The target is a ubiquitin-like domain-containing protein from Solanoideae: MEGNKRNKRPFEEPSDKNHINLKIKSQDGTFMYYKVKPTSIMKRIFMSYSERKQILNYKTVRFLYNGNRVSSRSTVNQLGLEDGDEIDAMLDQEGGGFAN

The starting nanobody, numbered sequentially along its chain, is: EVQLVESGGGLVQPGGSLTLSCAASGSIKFISYMAWYRQAPGKKRELVAGILYDGIALYMDSVKGRFTISRDNAKNSVYLQMNSLRAEDTAVYYCAAEVRRRGTTIYWGQGTLVTVSS

In silico complex, binder last:
Amino acid sequence: MEGNKRNKRPFEEPSDKNHINLKIKSQDGTFMYYKVKPTSIMKRIFMSYSERKQILNYKTVRFLYNGNRVSSRSTVNQLGLEDGDEIDAMLDQEGGGFAN
Amino acid sequence: EVQLVESGGGLVQPGGSLTLSCAASGSIKFISYMAWYRQAPGKKRELVAGILYDGIALYMDSVKGRFTISRDNAKNSVYLQMNSLRAEDTAVYYCAAEVRRRGTTIYWGQGTLVTVSS
């Protein structure tokens, strides 16, 4: 049994080759899944994530790919992100910083 | 004022499919974000899936791979294709639309019941 990817296709019907699926992992272990175009700007994705998590400024969140900070100015394609890739969202330990 | 009208809810067997639809009407200038939320008895209303005007879609973990959100900007409509339905998907599903001009105003539909029963 040498299944690379292990037949991930059967559950995923990605009939749209112009989109990829990204995962944003929160510190509480939950995921938000984004379906985006290779030309999508990461800022749009990061702003959306922050709005859904009720974080006032997306710039206070550290978005990491393989431990490295992801530029918000880059497109999905410029970063070389592929379908199924995971981005970690690290919230600052600012306690009352957002409210203060 | 924006009014949202949902349709497509009903009773379905596990493994079945439904398509929810929501049309916005009224004084509509620009709807930046449309989404589906759901609320099961005794639980808080939770986001299911959302879609931005430019087609960036987001999904919660519990529905990823089974549900597909889409929107038709010309009709100010949003759709939720729900496949591989499970008992835990039973809930009242609410359409939401966010309008962003000088702040965010959120409009809600009245909800449509989806029951998944074996």

All structures and binding changes here come from computational prediction, and none has been measured in the lab.

Round 1 applies Asp54Leu and Arg100Lys to the starting nanobody, which is the first reference. Predicted binding is greatly reduced. In the reference, CDR2 Asp54 forms a salt bridge with target Arg44, and CDR3 Arg100 forms one with target Glu51. Lysine keeps its position's charge while leucine does not, making Asp54Leu the likelier culprit, but the variant cannot be placed reliably enough to check.

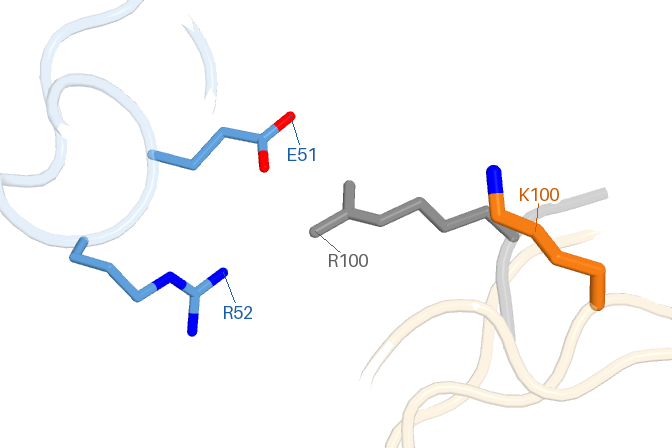
Arg100Lys is laid onto the reference pose near target Glu51 and Arg52, with the old side chain gray, the new one orange and target residues blue. The close-ups each come from a single predicted structure, whose polar contacts are dashed; the text follows the consensus of the predictions, so the two can differ.

Round 2 combines Leu58Arg, Tyr59Leu and Glu98Asp, and is predicted to be severely damaging. Binder Leu58 normally rests against target Tyr34 and Arg52, Tyr59 makes a backbone hydrogen bond to target Tyr33, and Glu98 pairs with target Arg52. No convincing complex emerges. Arginine at 58 may repel target Arg52, and the shorter acid at 98 may struggle to reach it.

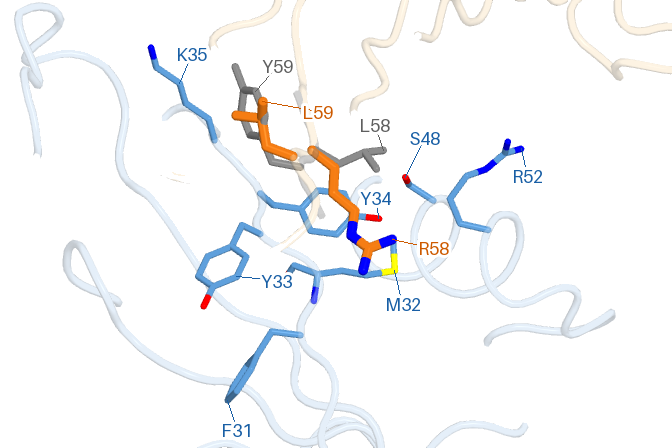
Leu58Arg and Tyr59Leu are overlaid on the reference pose beside target Tyr33, Tyr34 and Arg52.

Round 3 introduces Ile28Thr, Ala57Ile and Arg100Thr, and predicted binding is improved. Binder residue 57 keeps its backbone hydrogen bond to target Lys35, and the larger isoleucine now also lies against that residue, a plausible source of the gain. Position 28 makes no lasting contact in either form. Thr100 gives up the salt bridge to target Glu51, so that pairing appears dispensable. This variant becomes the reference.

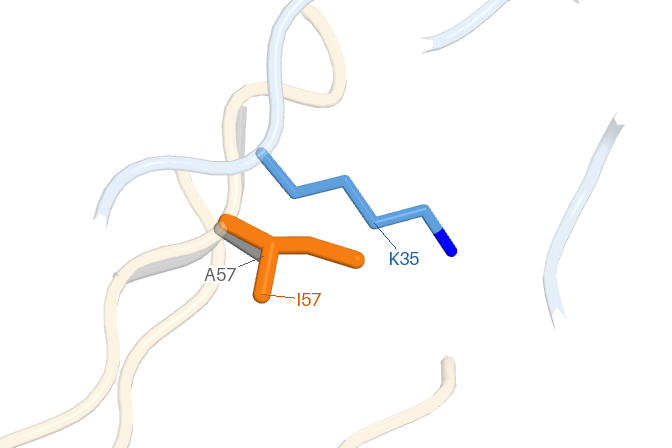
Ala57Ile is shown with target Lys35.

Round 4 makes Tyr53Asp, Thr100Leu and Thr105His, and outperforms the reference in silico. Where binder Tyr53 has no steady partner, Asp53 forms a salt bridge with target Arg44, joining Asp54 at this helical arginine. Elsewhere, binder Tyr37 gains a hydrogen bond to target Arg52, while Leu52 and Ile56 settle against target Ser48 and Ser40, respectively. Neither CDR3 position engages the target steadily before or after, so the added acid is the most direct explanation. All three mutations are carried forward.

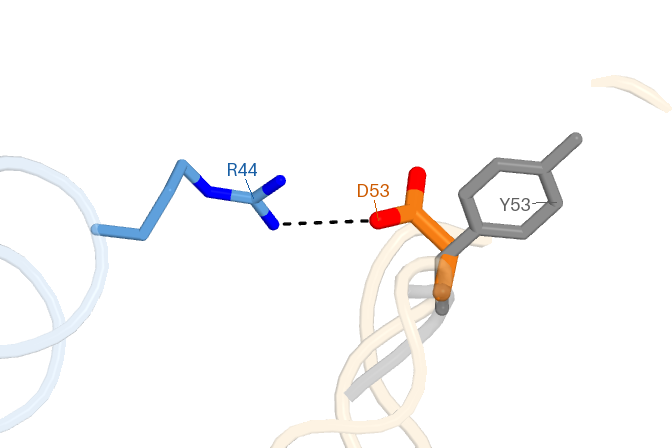
Tyr53Asp appears beside target Arg44.

Round 5 tests Leu52Val, Tyr59Trp and Thr104Ala, a set predicted to destabilize the complex strongly. In the reference, Leu52 leans on target Ser48, Tyr59 bonds to the backbone of target Tyr33, and Thr104 only grazes target Glu51. Valine may be too short, or tryptophan awkwardly large, but the variant's placement is too uncertain to separate these possibilities.

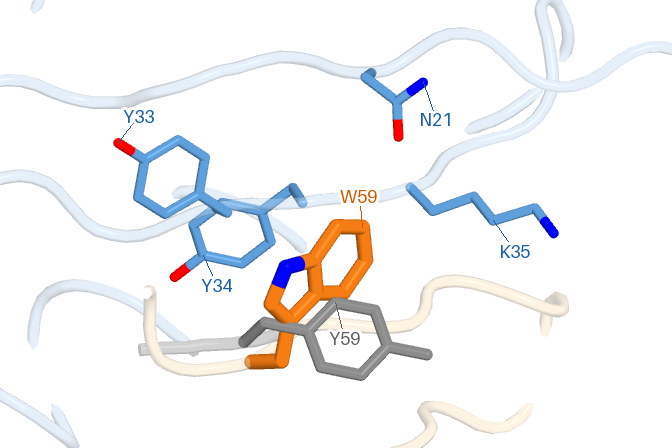
Tyr59Trp is drawn with target Asn21, Tyr33, Tyr34 and Lys35.

Round 6, with Ile56Asp, Ile57Trp and Glu98Asn, is far inferior by the score. It yields no dependable binding geometry. Aspartate would put a charge where Ile56 covers target Tyr34, Val36 and Ser40, and tryptophan would add bulk beside target Lys35. Asparagine removes an acid that sits close to the like-charged target Glu51, but also forfeits the salt bridge to target Arg52.

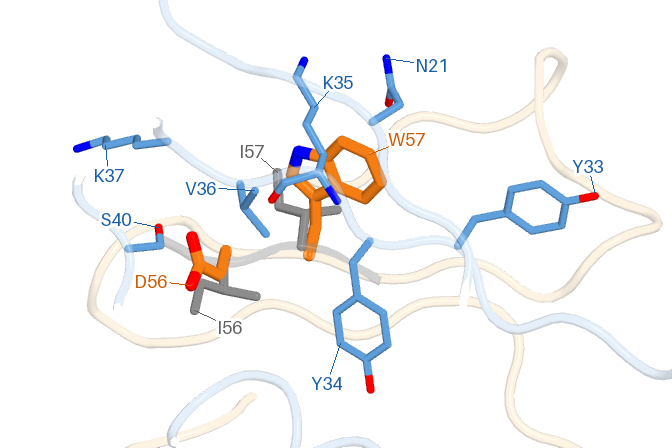
Ile56Asp and Ile57Trp are laid onto the reference pose near target Tyr34, Lys35, Val36 and Ser40.

Round 7 brings Phe30Leu, Leu52Asp and Asp53Ser, and predicted binding is reduced. Binder position 30 has no steady contact either way. The packing of Leu52 against target Ser48 and the salt bridge from Asp53 both disappear, and their replacements merely brush target Arg44. Ile56 also leaves target Ser40. Shifting the acid by one position seems a poor trade, despite new contacts from binder Leu58 and Lys64.

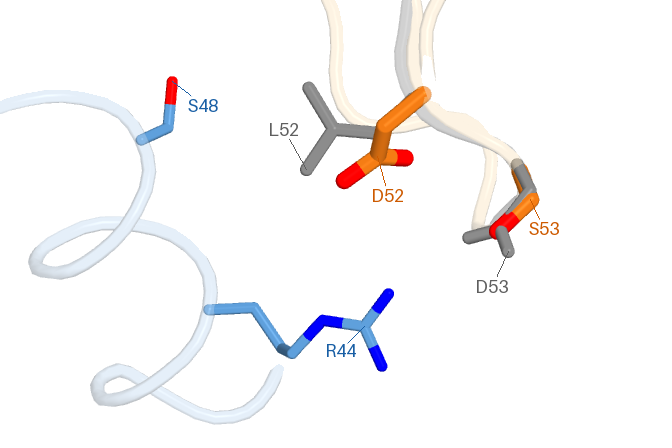
Leu52Asp and Asp53Ser are shown with target Arg44 and Ser48.

Round 8 pairs Asp54Gln with Tyr59Leu and underperforms badly in silico. The neutral Gln54 loses the salt bridge to target Arg44 and only skims target Lys37, Ser40 and Ile41. Binder Leu52 comes away from target Ser48, although Leu58 gains target Met32. Because Leu59 preserves the backbone hydrogen bond to target Tyr33, the missing charge at 54 is the more evident suspect.

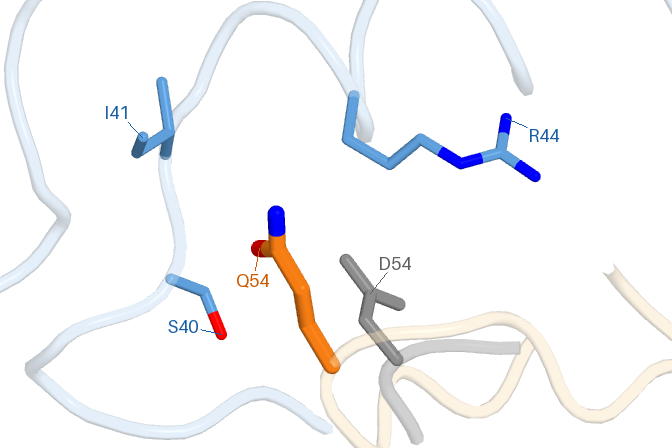
Asp54Gln appears with target Ser40, Ile41 and Arg44.

Round 9 consists of Gly55Ala, Ile56Leu and Glu98Met, which together are predicted to be highly damaging. With no trustworthy pose, only the old contacts offer clues. Gly55 lightly touches target Lys35 and may permit a turn that alanine strains. Leucine branches differently from Ile56 and may fit target Tyr34 and Val36 less well, while methionine cannot form a salt bridge with target Arg52.

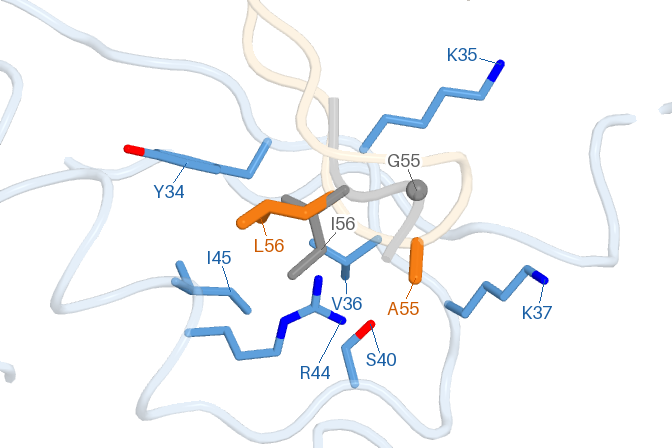
Ile56Leu and Gly55Ala are drawn near target Tyr34, Lys35, Val36 and Ser40.

In round 10, Asp53Phe, Gly55Leu and Tyr59Phe sharply reduce predicted binding. The nanobody has no well-defined position on the target. Phenylalanine at 53 cannot pair with target Arg44 as the acid does, and leucine at 55 may crowd the loop near target Lys35. Tyr59Phe looks milder, since a backbone hydrogen bond needs no side-chain hydroxyl, but its effect is not isolated.

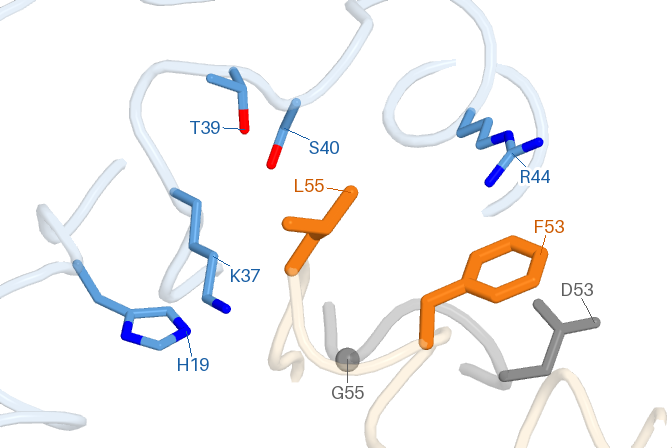
Gly55Leu and Asp53Phe are shown near target Lys37, Ser40 and Arg44.

Round 11 changes the binder by Tyr33Ile, Asp54Gln and Thr104His, and the result is much inferior by the score. Ile33 loses the contact that the aromatic ring makes with target Arg52. Gln54 exchanges the salt bridge to target Arg44 for a hydrogen bond to the backbone of target Ile41, and Leu52 again leaves target Ser48. His104 gains packing and a hydrogen bond with target Glu51, apparently too little to compensate.

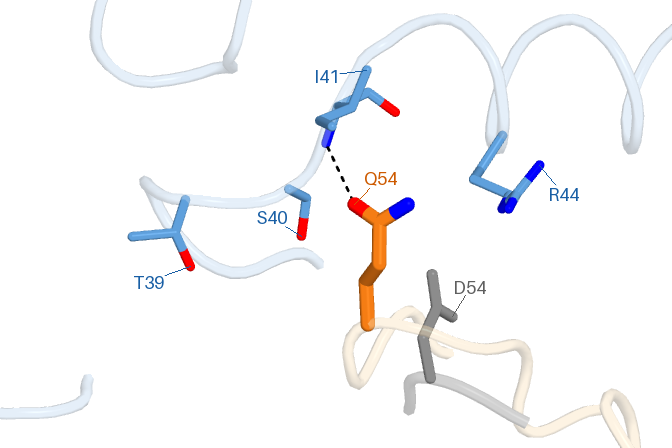
Asp54Gln is pictured with target Thr39, Ser40, Ile41 and Arg44.

Round 12 joins Asp54Gln to Glu98His and is predicted to destabilize the complex greatly. Gln54 still lies against target Arg44, and His98 hydrogen-bonds to target Glu51, but neither position retains its salt bridge. Binder Tyr33 and Leu52 also lose their contacts with target Arg52 and Ser48. Polar side chains thus seem to be poor substitutes for acids facing these arginines.

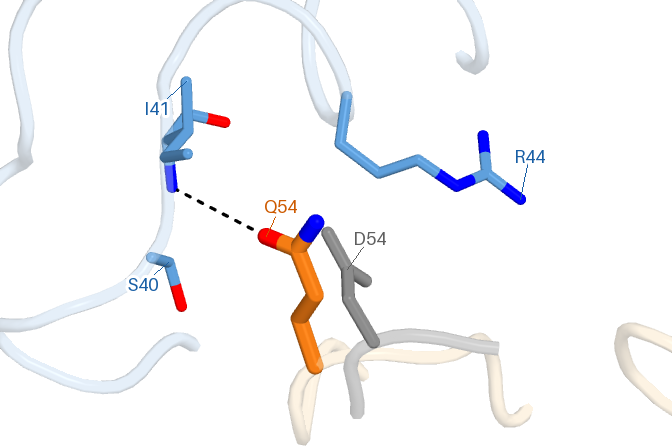
Asp54Gln is shown alongside target Ser40, Ile41 and Arg44.

Round 13 carries Leu58Trp, Tyr59Trp and Glu98His, and underperforms by a wide margin in silico. Its docking is unresolved. Adjacent tryptophans may crowd the stretch where Leu58 meets target Tyr34 and Tyr59 pairs with the backbone of target Tyr33. Histidine also removes the negative charge facing target Arg52, so bulk need not be the whole cause.

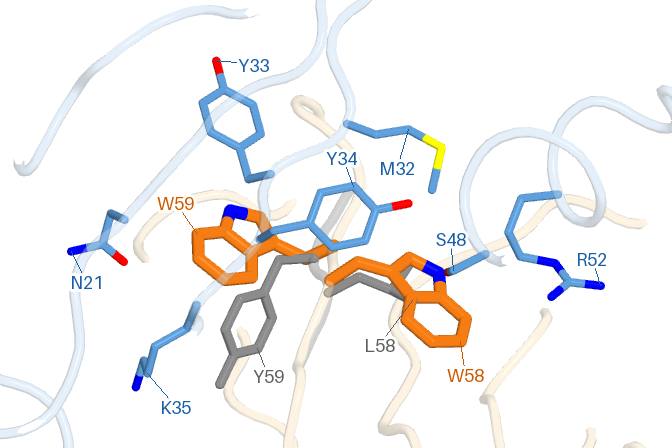
Leu58Trp and Tyr59Trp appear with target Met32, Tyr33, Tyr34 and Arg52.

Round 14 puts Tyr33Arg, Ile57Val and Leu58Ile into the binder, and predicted binding is heavily reduced. No reliable arrangement is found. Arginine replaces a ring resting on target Arg52 and could repel that residue. The subtler mutations may matter too: valine trims the side chain against target Lys35, and isoleucine alters the shape presented to target Tyr34.

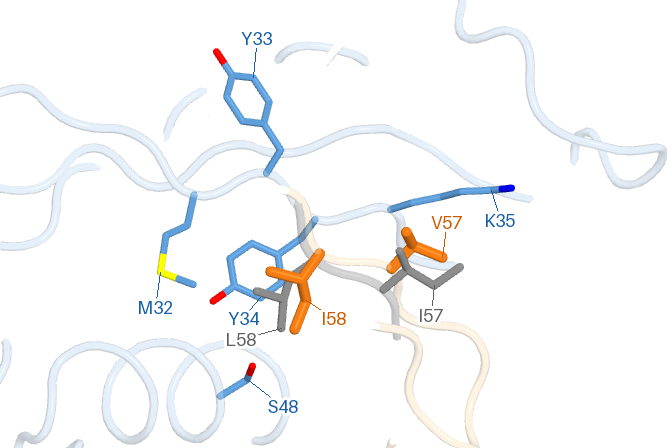
Leu58Ile and Ile57Val are drawn beside target Met32, Tyr34 and Lys35.

Round 15 makes Ser32Lys and Tyr33Phe in CDR1, a pair predicted to be advantageous. Binder Ser32 has no lasting contact, whereas the longer, positive Lys32 forms a salt bridge with target Glu51. Phe33 stays against target Arg52, suggesting that the ring suffices without its hydroxyl, and Leu58 adds contacts with target Met32 and Arg52. The new charge pair is a likely contributor, though neither mutation is tested alone. Both enter the reference.

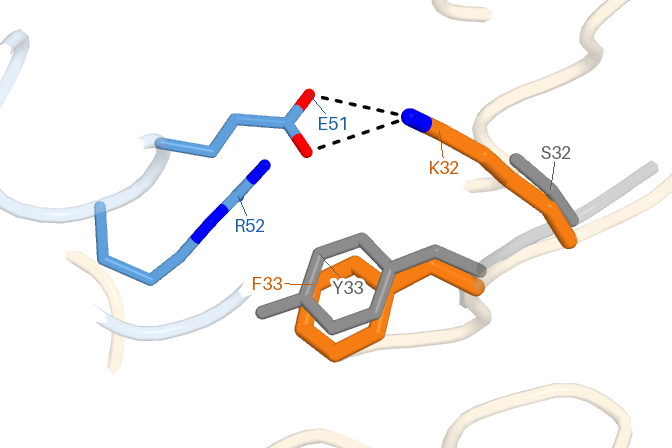
Tyr33Phe and Ser32Lys are shown with target Glu51 and Arg52.

Round 16 tries Lys32Thr with Leu52Asp and is predicted to be very damaging. Thr32 loses the salt bridge to target Glu51. Asp52 forms one with target Arg44, at the cost of leucine's packing against target Ser48. That arginine already has binder Asp53 and Asp54 as partners, so a further acid probably adds little to offset the losses.

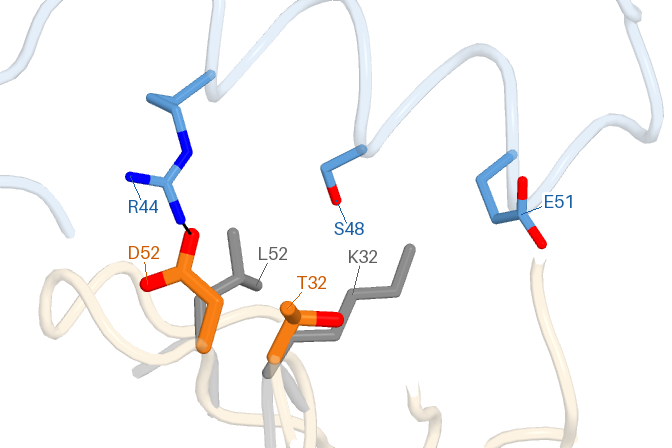
Leu52Asp and Lys32Thr appear with target Arg44, Ser48 and Glu51.

Round 17 substitutes Ile56Asp and Leu58Asn, and is far inferior by the score. In the reference, these two hydrophobic side chains together cover target Met32, Tyr34, Val36, Ser40 and Arg52. The variant cannot be positioned with confidence. Burying charged or polar groups against the nonpolar part of this surface would strip them of water with little in return, a reasonable explanation for the decline.

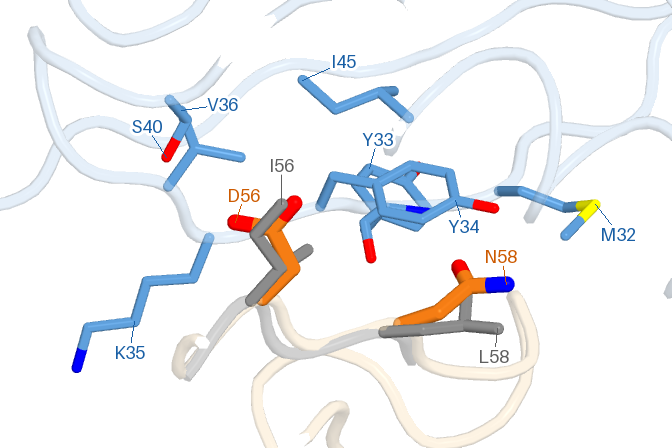
Ile56Asp and Leu58Asn are overlaid on the reference pose near target Met32, Tyr34 and Val36.

Round 18 combines Phe33Thr and Tyr59Trp, and underperforms in silico. The small Thr33 hardly reaches target Arg52, and Leu58 loses target Met32. Trp59 keeps the backbone hydrogen bond and adds packing against target Tyr33, Tyr34 and Lys35. Tryptophan can therefore be accommodated here, which points toward the lost ring at binder position 33 and cautions against blaming Trp59 alone in rounds 5 and 13.

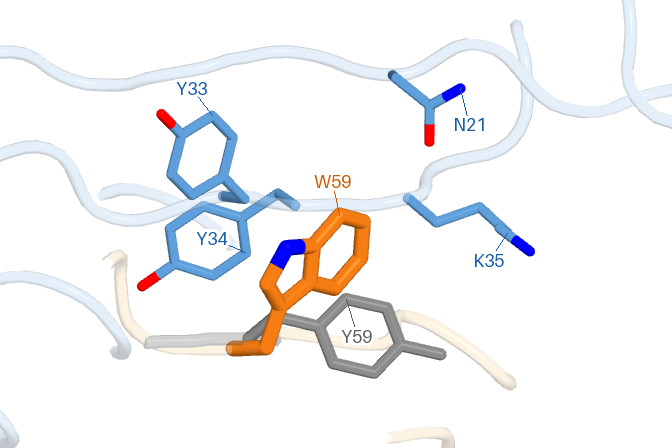
Tyr59Trp is pictured beside target Asn21, Tyr33, Tyr34 and Lys35.

The best design is the reference from round 15, with predicted binding greatly improved over the start and a confidently modelled interface. It carries Ile28Thr, Ser32Lys, Tyr33Phe, Tyr53Asp, Ala57Ile, Arg100Leu and Thr105His: EVQLVESGGGLVQPGGSLTLSCAASGSTKFIKFMAWYRQAPGKKRELVAGILDDGIILYMDSVKGRFTISRDNAKNSVYLQMNSLRAEDTAVYYCAAEVLRRGTHIYWGQGTLVTVSS

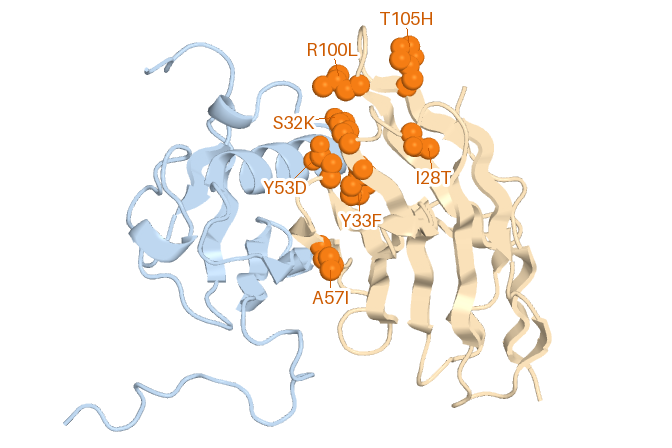
The whole final complex is shown with the target pale blue, the binder pale orange and the side chains that differ from the start as orange spheres.

The predictions favor a binder that complements the charges on the target's helix. That means acids at binder positions 53 and 54 for target Arg44, lysine at 32 for target Glu51, and glutamate at 98 for target Arg52. An aromatic ring at binder position 33, supported by framework Tyr37 and Leu47, also suits target Arg52, while leucine at binder position 52 covers target Ser48.

Along the target's strand, the predictions favor backbone pairing from binder residues 57 and 59, with hydrophobic Ile56, Ile57 and Leu58 lying against target Met32 and Tyr34 through Val36. Framework Met60, Asp61 and Lys64 extend this surface over target Phe31 to Tyr33. Binder positions 28, 100 and 105 make no steady contact in the best design and may simply be passengers.

The predictions disfavor combinations that remove the binder's acids at 53, 54 or 98, drop the ring at 33, replace Leu52, Gly55 or Tyr59, or make 56 and 58 polar or differently shaped. Because every round changes several residues, each of these preferences is an inference, best supported where the pattern repeats, as it does for binder Asp54, Ile56, Leu58 and Glu98.